# Variants of a minibinder against a TIGR02444 family protein

The target is a TIGR02444 family protein from Pseudoalteromonas.

Target sequence: MLSPDSFWRFACDVYRNTQVQQVLLECQDLHGKNVNLCLLLDYLTTYSIQLTELQVQALAACAADTDKTLLHPYRTTRQQVKKHFDDYPEYATLRKSLLSTELELEKLQQHCLIELVTGFDLERSVQQVSNLELYLPKQLVTRFEYAKT

Starting binder sequence: NDYIDLNKFEPSDSPDDAVDQGSKTLKALKKTEVSEEDEEEYEFVLYQLKRLIAFLIGKSDDEELEQSSSFQLFVSLQVYIEEAYKLIKRYQ

Predicted structure:
Amino acid sequence: MLSPDSFWRFACDVYRNTQVQQVLLECQDLHGKNVNLCLLLDYLTTYSIQLTELQVQALAACAADTDKTLLHPYRTTRQQVKKHFDDYPEYATLRKSLLSTELELEKLQQHCLIELVTGFDLERSVQQVSNLELYLPKQLVTRFEYAKT
Amino acid sequence: NDYIDLNKFEPSDSPDDAVDQGSKTLKALKKTEVSEEDEEEYEFVLYQLKRLIAFLIGKSDDEELEQSSSFQLFVSLQVYIEEAYKLIKRYQ
Repeated sequence: MLSPDSFWRFACDVYRNTQVQQVLLECQDLHGKNVNLCLLLDYLTTYSIQLTELQVQALAACAADTDKTLLHPYRTTRQQVKKHFDDYPEYATLRKSLLSTELELEKLQQHCLIELVTGFDLERSVQQVSNLELYLPKQLVTRFEYAKT
Repeated sequence: NDYIDLNKFEPSDSPDDAVDQGSKTLKALKKTEVSEEDEEEYEFVLYQLKRLIAFLIGKSDDEELEQSSSFQLFVSLQVYIEEAYKLIKRYQ
């Protein structure tokens, strides 16, 4: 069943694999790709759901927008608090709150992506084509699939 | 409260609880004497767990971790807590 909670657990399970981490971090750092979207595209493939190129583009726009408006500014705020206020007497408590809230914002991004997917007219496919091929260069898709084995 | 139940490892769903769990696990790992065969694994896990905890509580400037999201930090912490549990349990 597609749900934000099921997706979160799937994403955590897949990302625990350090070879997968390495591929996804390269996707993020060298190719500007969103790690949560990569994990979502893999999650949907496990349900035999094939997205169209336009549907993946819509998801990528959603991921990029939530990164720009929510996650990146919030992480910058956390970094500025550490840089300028690490001697604040309540700093340790504040940092814990900032990190916990940042994680909730990542869960919110995952939730937004799932909501967008549930609004699509979805097709099940008998093809073995990965949704990741619509988002990542094929070489990175091959490495991702190999890391999972 | 330094107690760790090695038979009941359950990953925490909360960053606050994960840091507490990691700190307790780190303390137990430091007390664990490993064989020469496992020294490289031990030192690697110890390094990673120390590194992540110090960063998460705000006591280190780690450029690579600064670029990581909270999801990435959280999952990595859980990985090394689990690896530490395995080592501690192996030498009980």

All structures and outcomes here are computed predictions, and none has been checked by experiment.

1. L56K and F74H are applied to the starting design. The binder's L56 makes a backbone hydrogen bond to target R95, while F74 has no stable contact. Does this variant represent an improvement in predicted binding? No, it is neither better nor worse, and the start remains the running best. K56 keeps the bond and H74 rests against target L103, but binder S70 loses hydrogen bonds to target L99 and E102, possibly offsetting the gain.

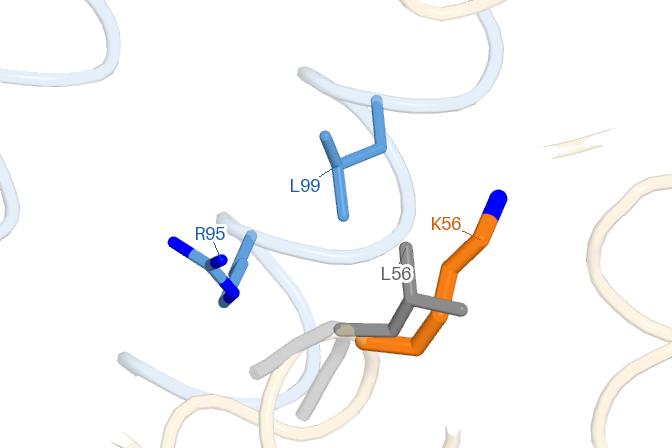
L56K beside target R95 and L99, with the old side chain gray, the new one orange and target residues blue. Only one of the repeated predictions is pictured each time, with dashes for its possible hydrogen bonds; the text follows the consensus of the predictions, so the two can differ.

2. F74L alone replaces that same helix 3 ring, which lacks a steady partner. Is predicted binding preserved, improved or reduced? Greatly reduced. The variant cannot be placed reliably on the target. Since histidine is tolerated alongside L56K, a flat ring may matter here.

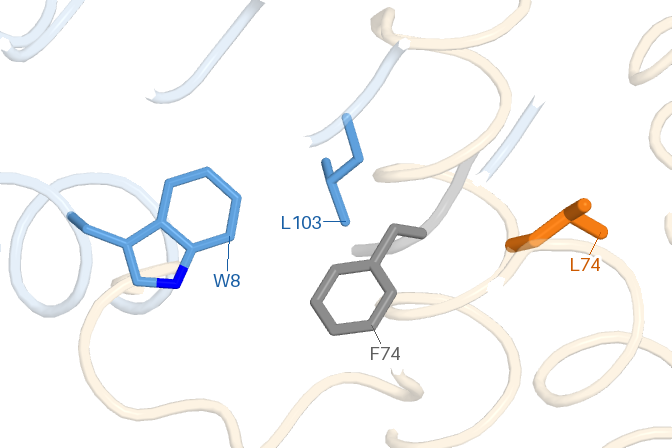
F74L, overlaid on the earlier design's pose, near target W8 and L103.

3. D61E and E82D alter two binder acids that form salt bridges with target K82 and R16, respectively. Would you estimate that they improve, impair or maintain binding? They are predicted to maintain it and are not kept. D82 still pairs with R16, while E61 only grazes K82, suggesting that this second bridge is dispensable.

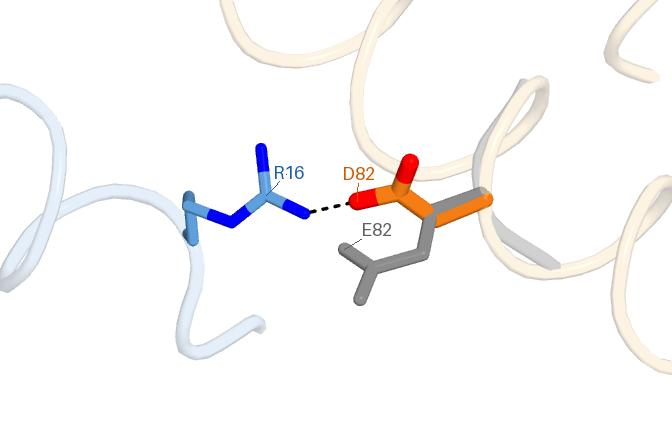
E82D beside target R16.

4. G58M adds a side chain to a loop glycine that brushes target Y91 and R95. Is modelled binding worse or better? Worse. M58 lies against both residues, but binder L56 loses its backbone hydrogen bond to R95. The added bulk may displace the neighboring backbone.

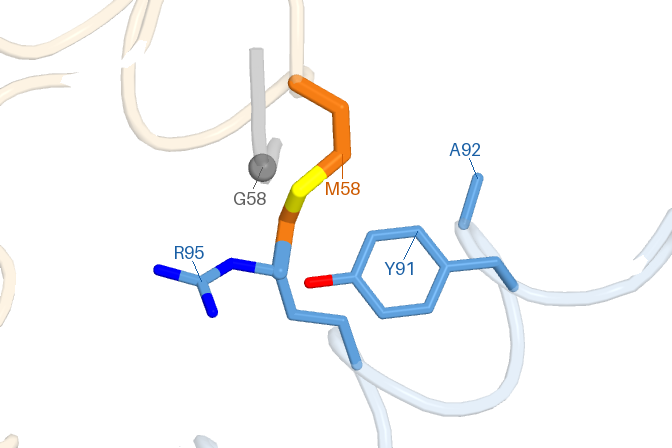
G58M with target Y91, A92 and R95.

5. S60Q and S69H replace two loop serines: S60 has a backbone hydrogen bond to target K82, and S69 hydrogen-bonds to target E106. Might this variant bind more poorly? Yes, poorer binding is expected. H69 bonds to target R75 and touches E106, but Q60 has no lasting contact and binder E66 loses its salt bridge to K82. A looser hold on K82 may be responsible, though neither edit is tested alone.

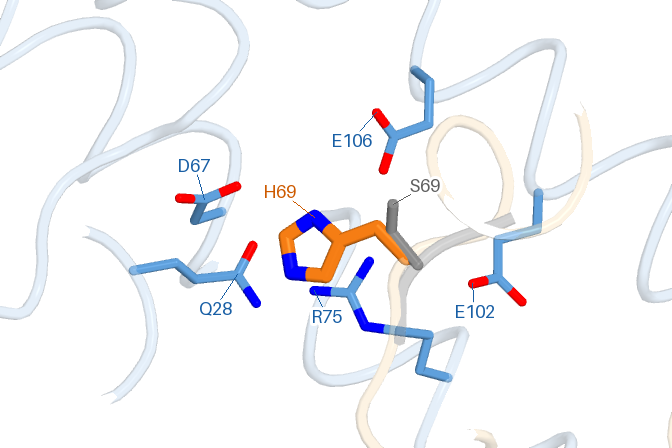
S69H among target Q28, D67, R75, E102 and E106.

6. Q72M changes a helix 3 residue that rests on target Y15 and hydrogen-bonds to Q28. Does it strengthen or weaken the modelled complex? It does neither. M72 contacts target Y15, L25 and V35, while the Q28 bond and one from binder S70 to target E102 disappear. Nonpolar contact seems to compensate for the lost polar bonds.

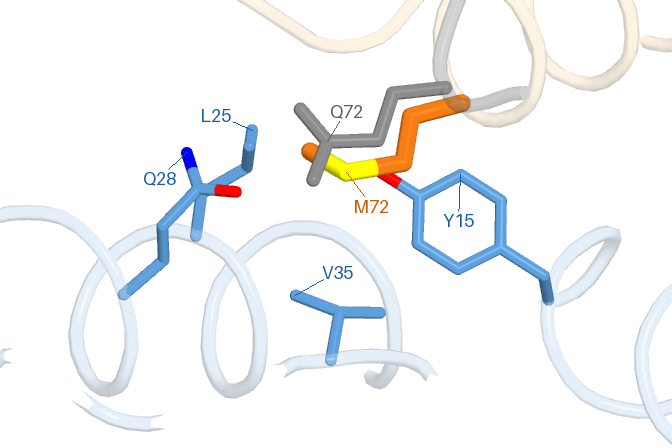
Q72M with target Y15, L25, Q28 and V35.

7. L56R replaces the helix 2 leucine whose backbone bonds to target R95. Does this variant improve predicted binding? No, it is a large regression, with no dependable bound arrangement. Lysine is tolerated here alongside F74H, so positive charge alone is an unlikely cause; arginine's larger end group may fit poorly.

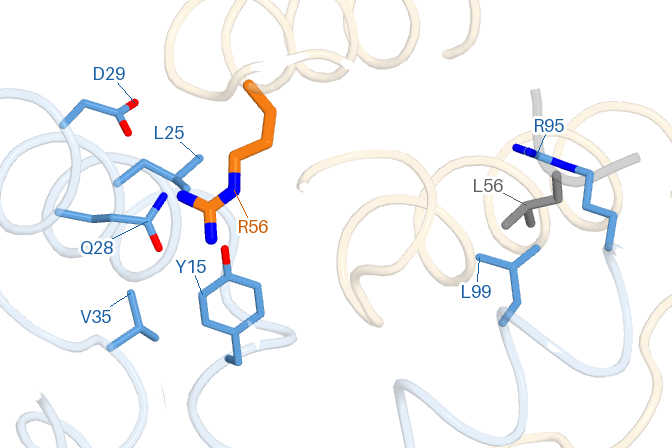
L56R, overlaid on the earlier design's pose, with target residues including R95 and L99.

8. E82D, now alone, shortens the helix 3 acid paired with target R16. Is binding preserved, improved or reduced in the prediction? Preserved, so the start is still the running best. D82 retains the salt bridge, suggesting that either acid can reach.

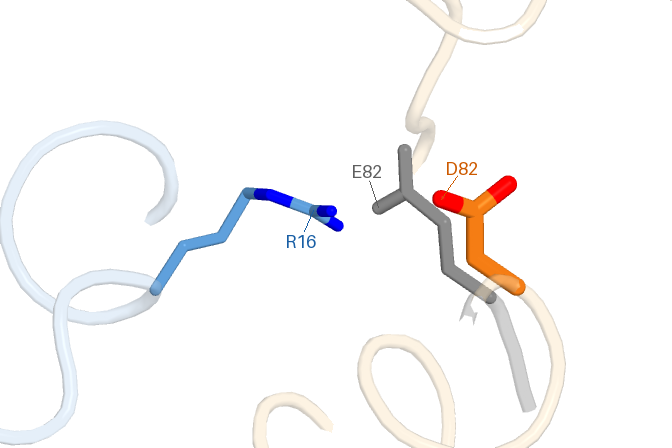
E82D and target R16.

9. S68R replaces a loop serine in slight contact with target R75 and R78. Is it likely to improve, impair or maintain binding? It is predicted to improve it, and becomes the running best. R68 only skims target L25, R75 and R78, but binder Q67 and S76 gain hydrogen bonds to target Q28 and Q21, respectively. The benefit may come from how the loop and adjoining helix settle.

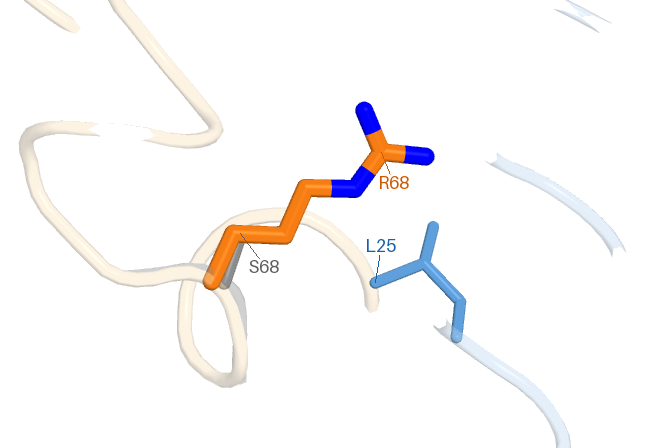
S68R near target L25.

10. V79G removes a helix 3 side chain that leans on target R16. Is predicted binding worse or better? Better, and the edit is carried forward. G79 lightly touches target R16, T18 and Q21. Binder F9 now meets R16, R68 gains a backbone bond to target R78, and S70 presses against target L99, although binder E66 and Q67 each lose a hydrogen bond. Removing valine may leave room for a better overall fit.

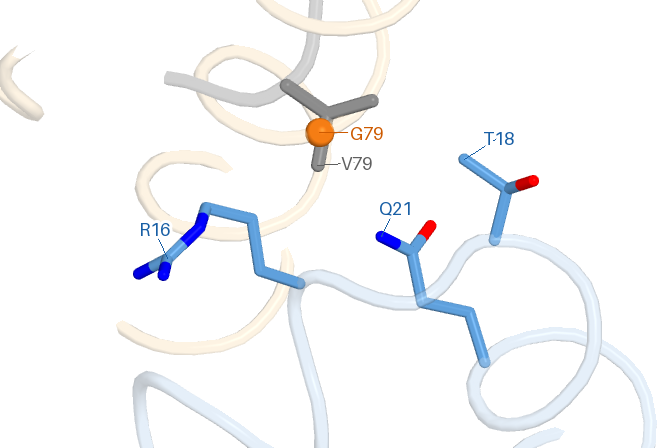
V79G with target R16, T18 and Q21.

11. Y80V shrinks a helix 3 residue lying against target T18. Might this variant be expected to bind more poorly? No, binding is expected to be similar, and the running best stands. V80 makes no consistent contact, so the tyrosine's contact probably contributes little.

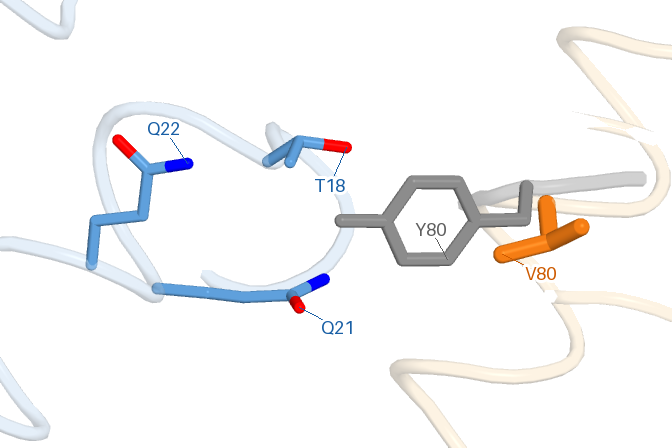
Y80V near target T18, Q21 and Q22.

12. L56W and S70W introduce two tryptophans. L56 has its backbone bond to target R95, while S70, in helix 3, hydrogen-bonds to target L99, E102 and E106 and touches L103. Do the edits strengthen or weaken the modelled complex? They weaken it greatly, leaving no trustworthy placement. The closely surrounded serine site probably lacks room for tryptophan, but either edit could be responsible.

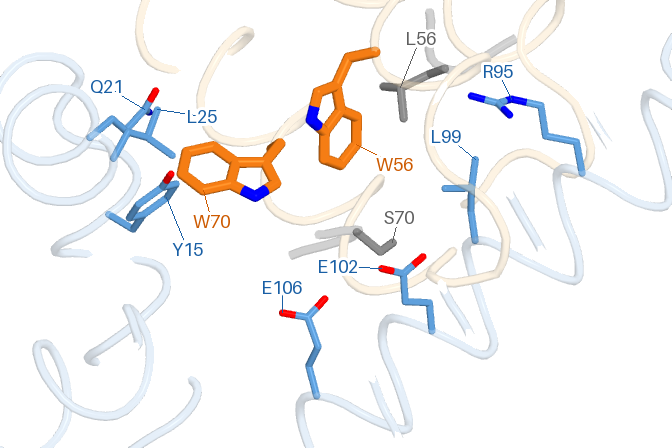
S70W and L56W, overlaid on the earlier design's pose, with target residues including R95, L99, E102 and E106.

13. I57W enlarges a helix 2 residue that just reaches target R95. Is this an improvement in predicted binding? No, it is about the same, and the edit is dropped. W57 also only grazes R95, so the extra bulk apparently adds little to the interface.

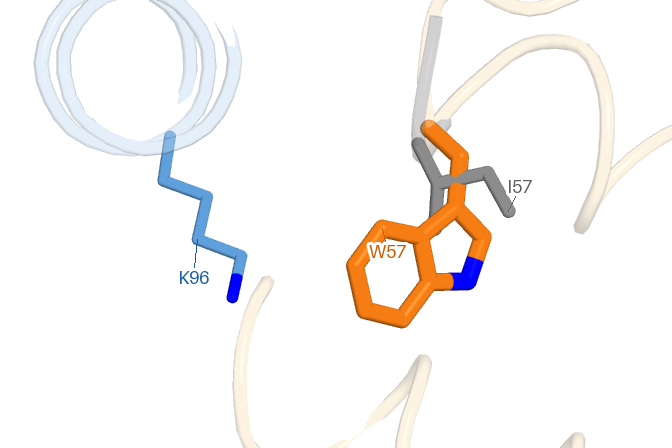
I57W near target K96.

14. S76G and Q78D both alter helix 3, where S76 hydrogen-bonds to target Q21 and Q78 lies against target R16. Is computed binding preserved, improved or reduced? Improved, and both edits join the running best. G76 bonds to Q21 through its backbone, and D78 stays against R16. Binder F74 gains contact with target W8, while P15 loses target L103. An acid near arginine and a closer approach at glycine could each help, but their effects are not separated.

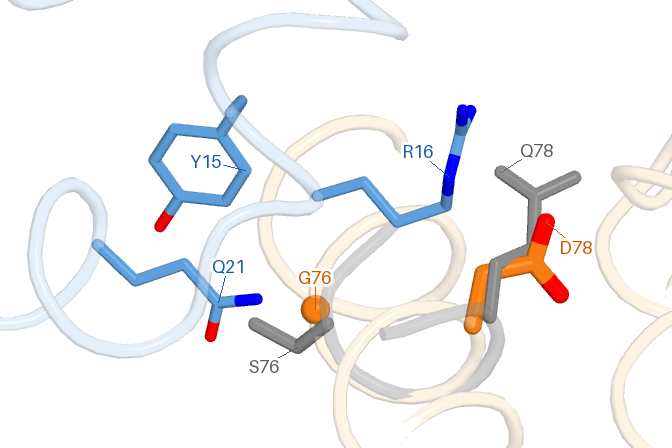
S76G and Q78D with target Y15, R16 and Q21.

15. S23K changes a helix 1 serine with no regular target contact. Would you expect it to improve, impair or maintain binding? It is predicted to maintain it and is not retained. K23 finds no partner either, probably because it lies too far from the target.

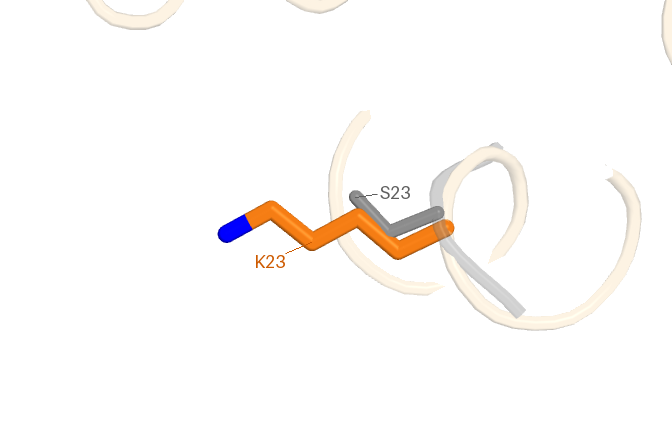
S23K, with no target residue close enough to be drawn.

16. G58V and Q72H come together. G58 lightly touches target K82, Y91 and R95, while Q72 contacts target Y15 and bonds to Q28. Is predicted binding worse or better? Far worse. V58 meets target A92, R95 and K96, and H72 bonds to Y15 instead of Q28. Binder F9, P15 and D16 lose contacts as D2 and Y3 gain them, suggesting a shifted fit. This echoes the cost of G58M, although Q72H may contribute.

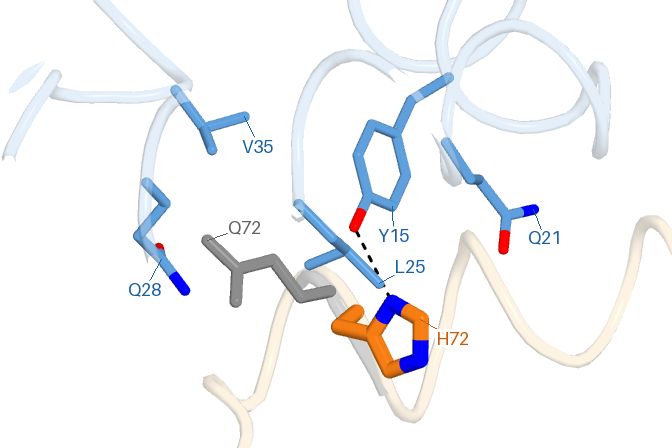
Q72H among target Y15, Q21, L25, Q28 and V35.

17. R68D reverses a loop charge. In the running best, R68 rests on target L25, forms a salt bridge with D29 and has a backbone bond to R78. Might the variant bind more poorly? Yes, much poorer binding is expected, and no reliable complex emerges. Aspartate would forfeit the bridge and could repel target D29.

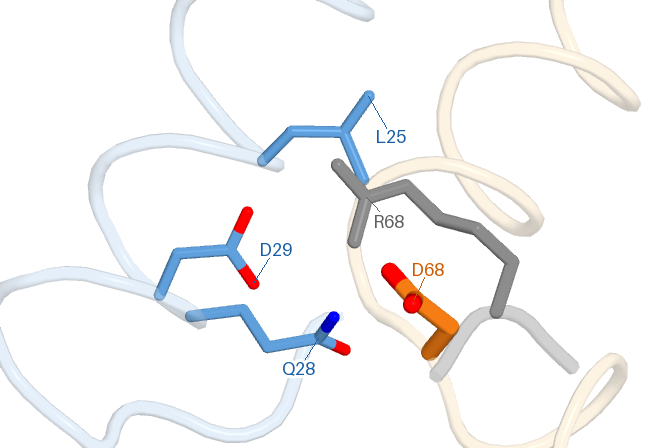
R68D, overlaid on the earlier design's pose, with target L25, Q28 and D29.

18. F71M replaces a helix 3 residue nestled among target W8, A11, C12, Y15 and L39, with a backbone bond to E106. Does it strengthen or weaken the predicted complex? Neither, so F71 stays. M71 keeps all these partners except L39, and binder S69 adds contact with E106. A flexible nonpolar chain appears to fill this pocket adequately.

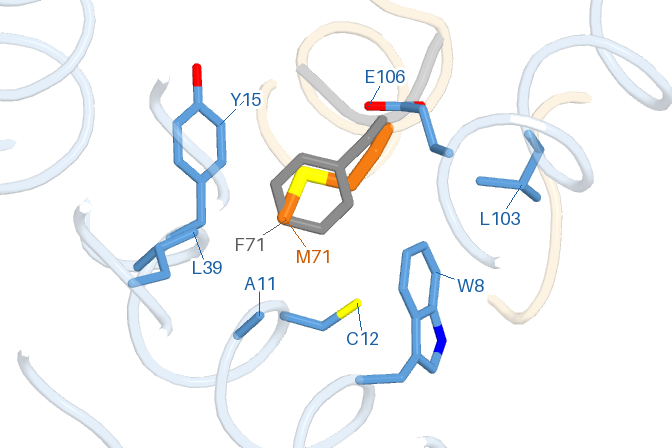
F71M with target W8, A11, C12, Y15, L39, L103 and E106.

The best design overall comes from trial 14 and carries S68R, S76G, Q78D and V79G. It is predicted to bind far better than the start, and its interface is modelled with confidence.

Final binder sequence: NDYIDLNKFEPSDSPDDAVDQGSKTLKALKKTEVSEEDEEEYEFVLYQLKRLIAFLIGKSDDEELEQRSSFQLFVGLDGYIEEAYKLIKRYQ

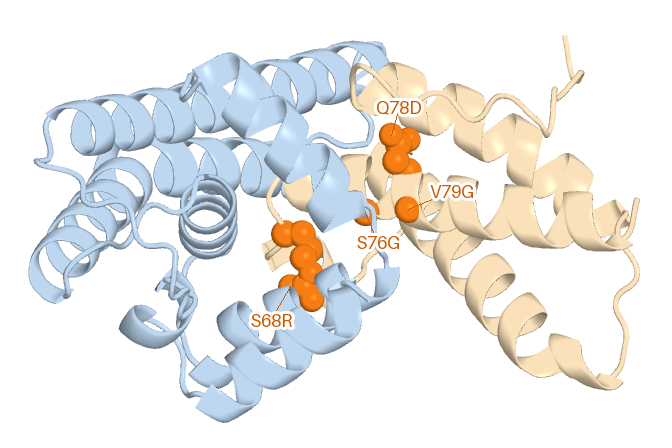
The final complex, with the target pale blue, the binder pale orange and side chains that differ from the start as orange spheres.

The predictions favor an interface carried by binder helix 3 and the loop before it. Position 71 suits a large nonpolar side chain, phenylalanine or methionine, in the pocket around target W8 and Y15. Nearby, binder V75 adds nonpolar contact, position 72 accepts glutamine or methionine, and position 74 seems to prefer an aromatic ring. Small polar residues at 69 and 70 supply hydrogen bonds around target E102 and E106.

Complementary charges surround this center: binder R68 faces target D29, acids at 78 and 82 sit by target R16, and acids at 61 and 66 pair with target K82. Glycine is favored over valine at binder position 79, and at 76 in combination with D78. It also suits position 58, close to the backbone bonds from binder F55 and L56 to target R95.

The predictions argue against leucine at 74, arginine at 56, aspartate at 68 and added bulk at 58. They also disfavor S60Q with S69H, L56W with S70W, and G58V with Q72H, although the blame within each pair is unresolved.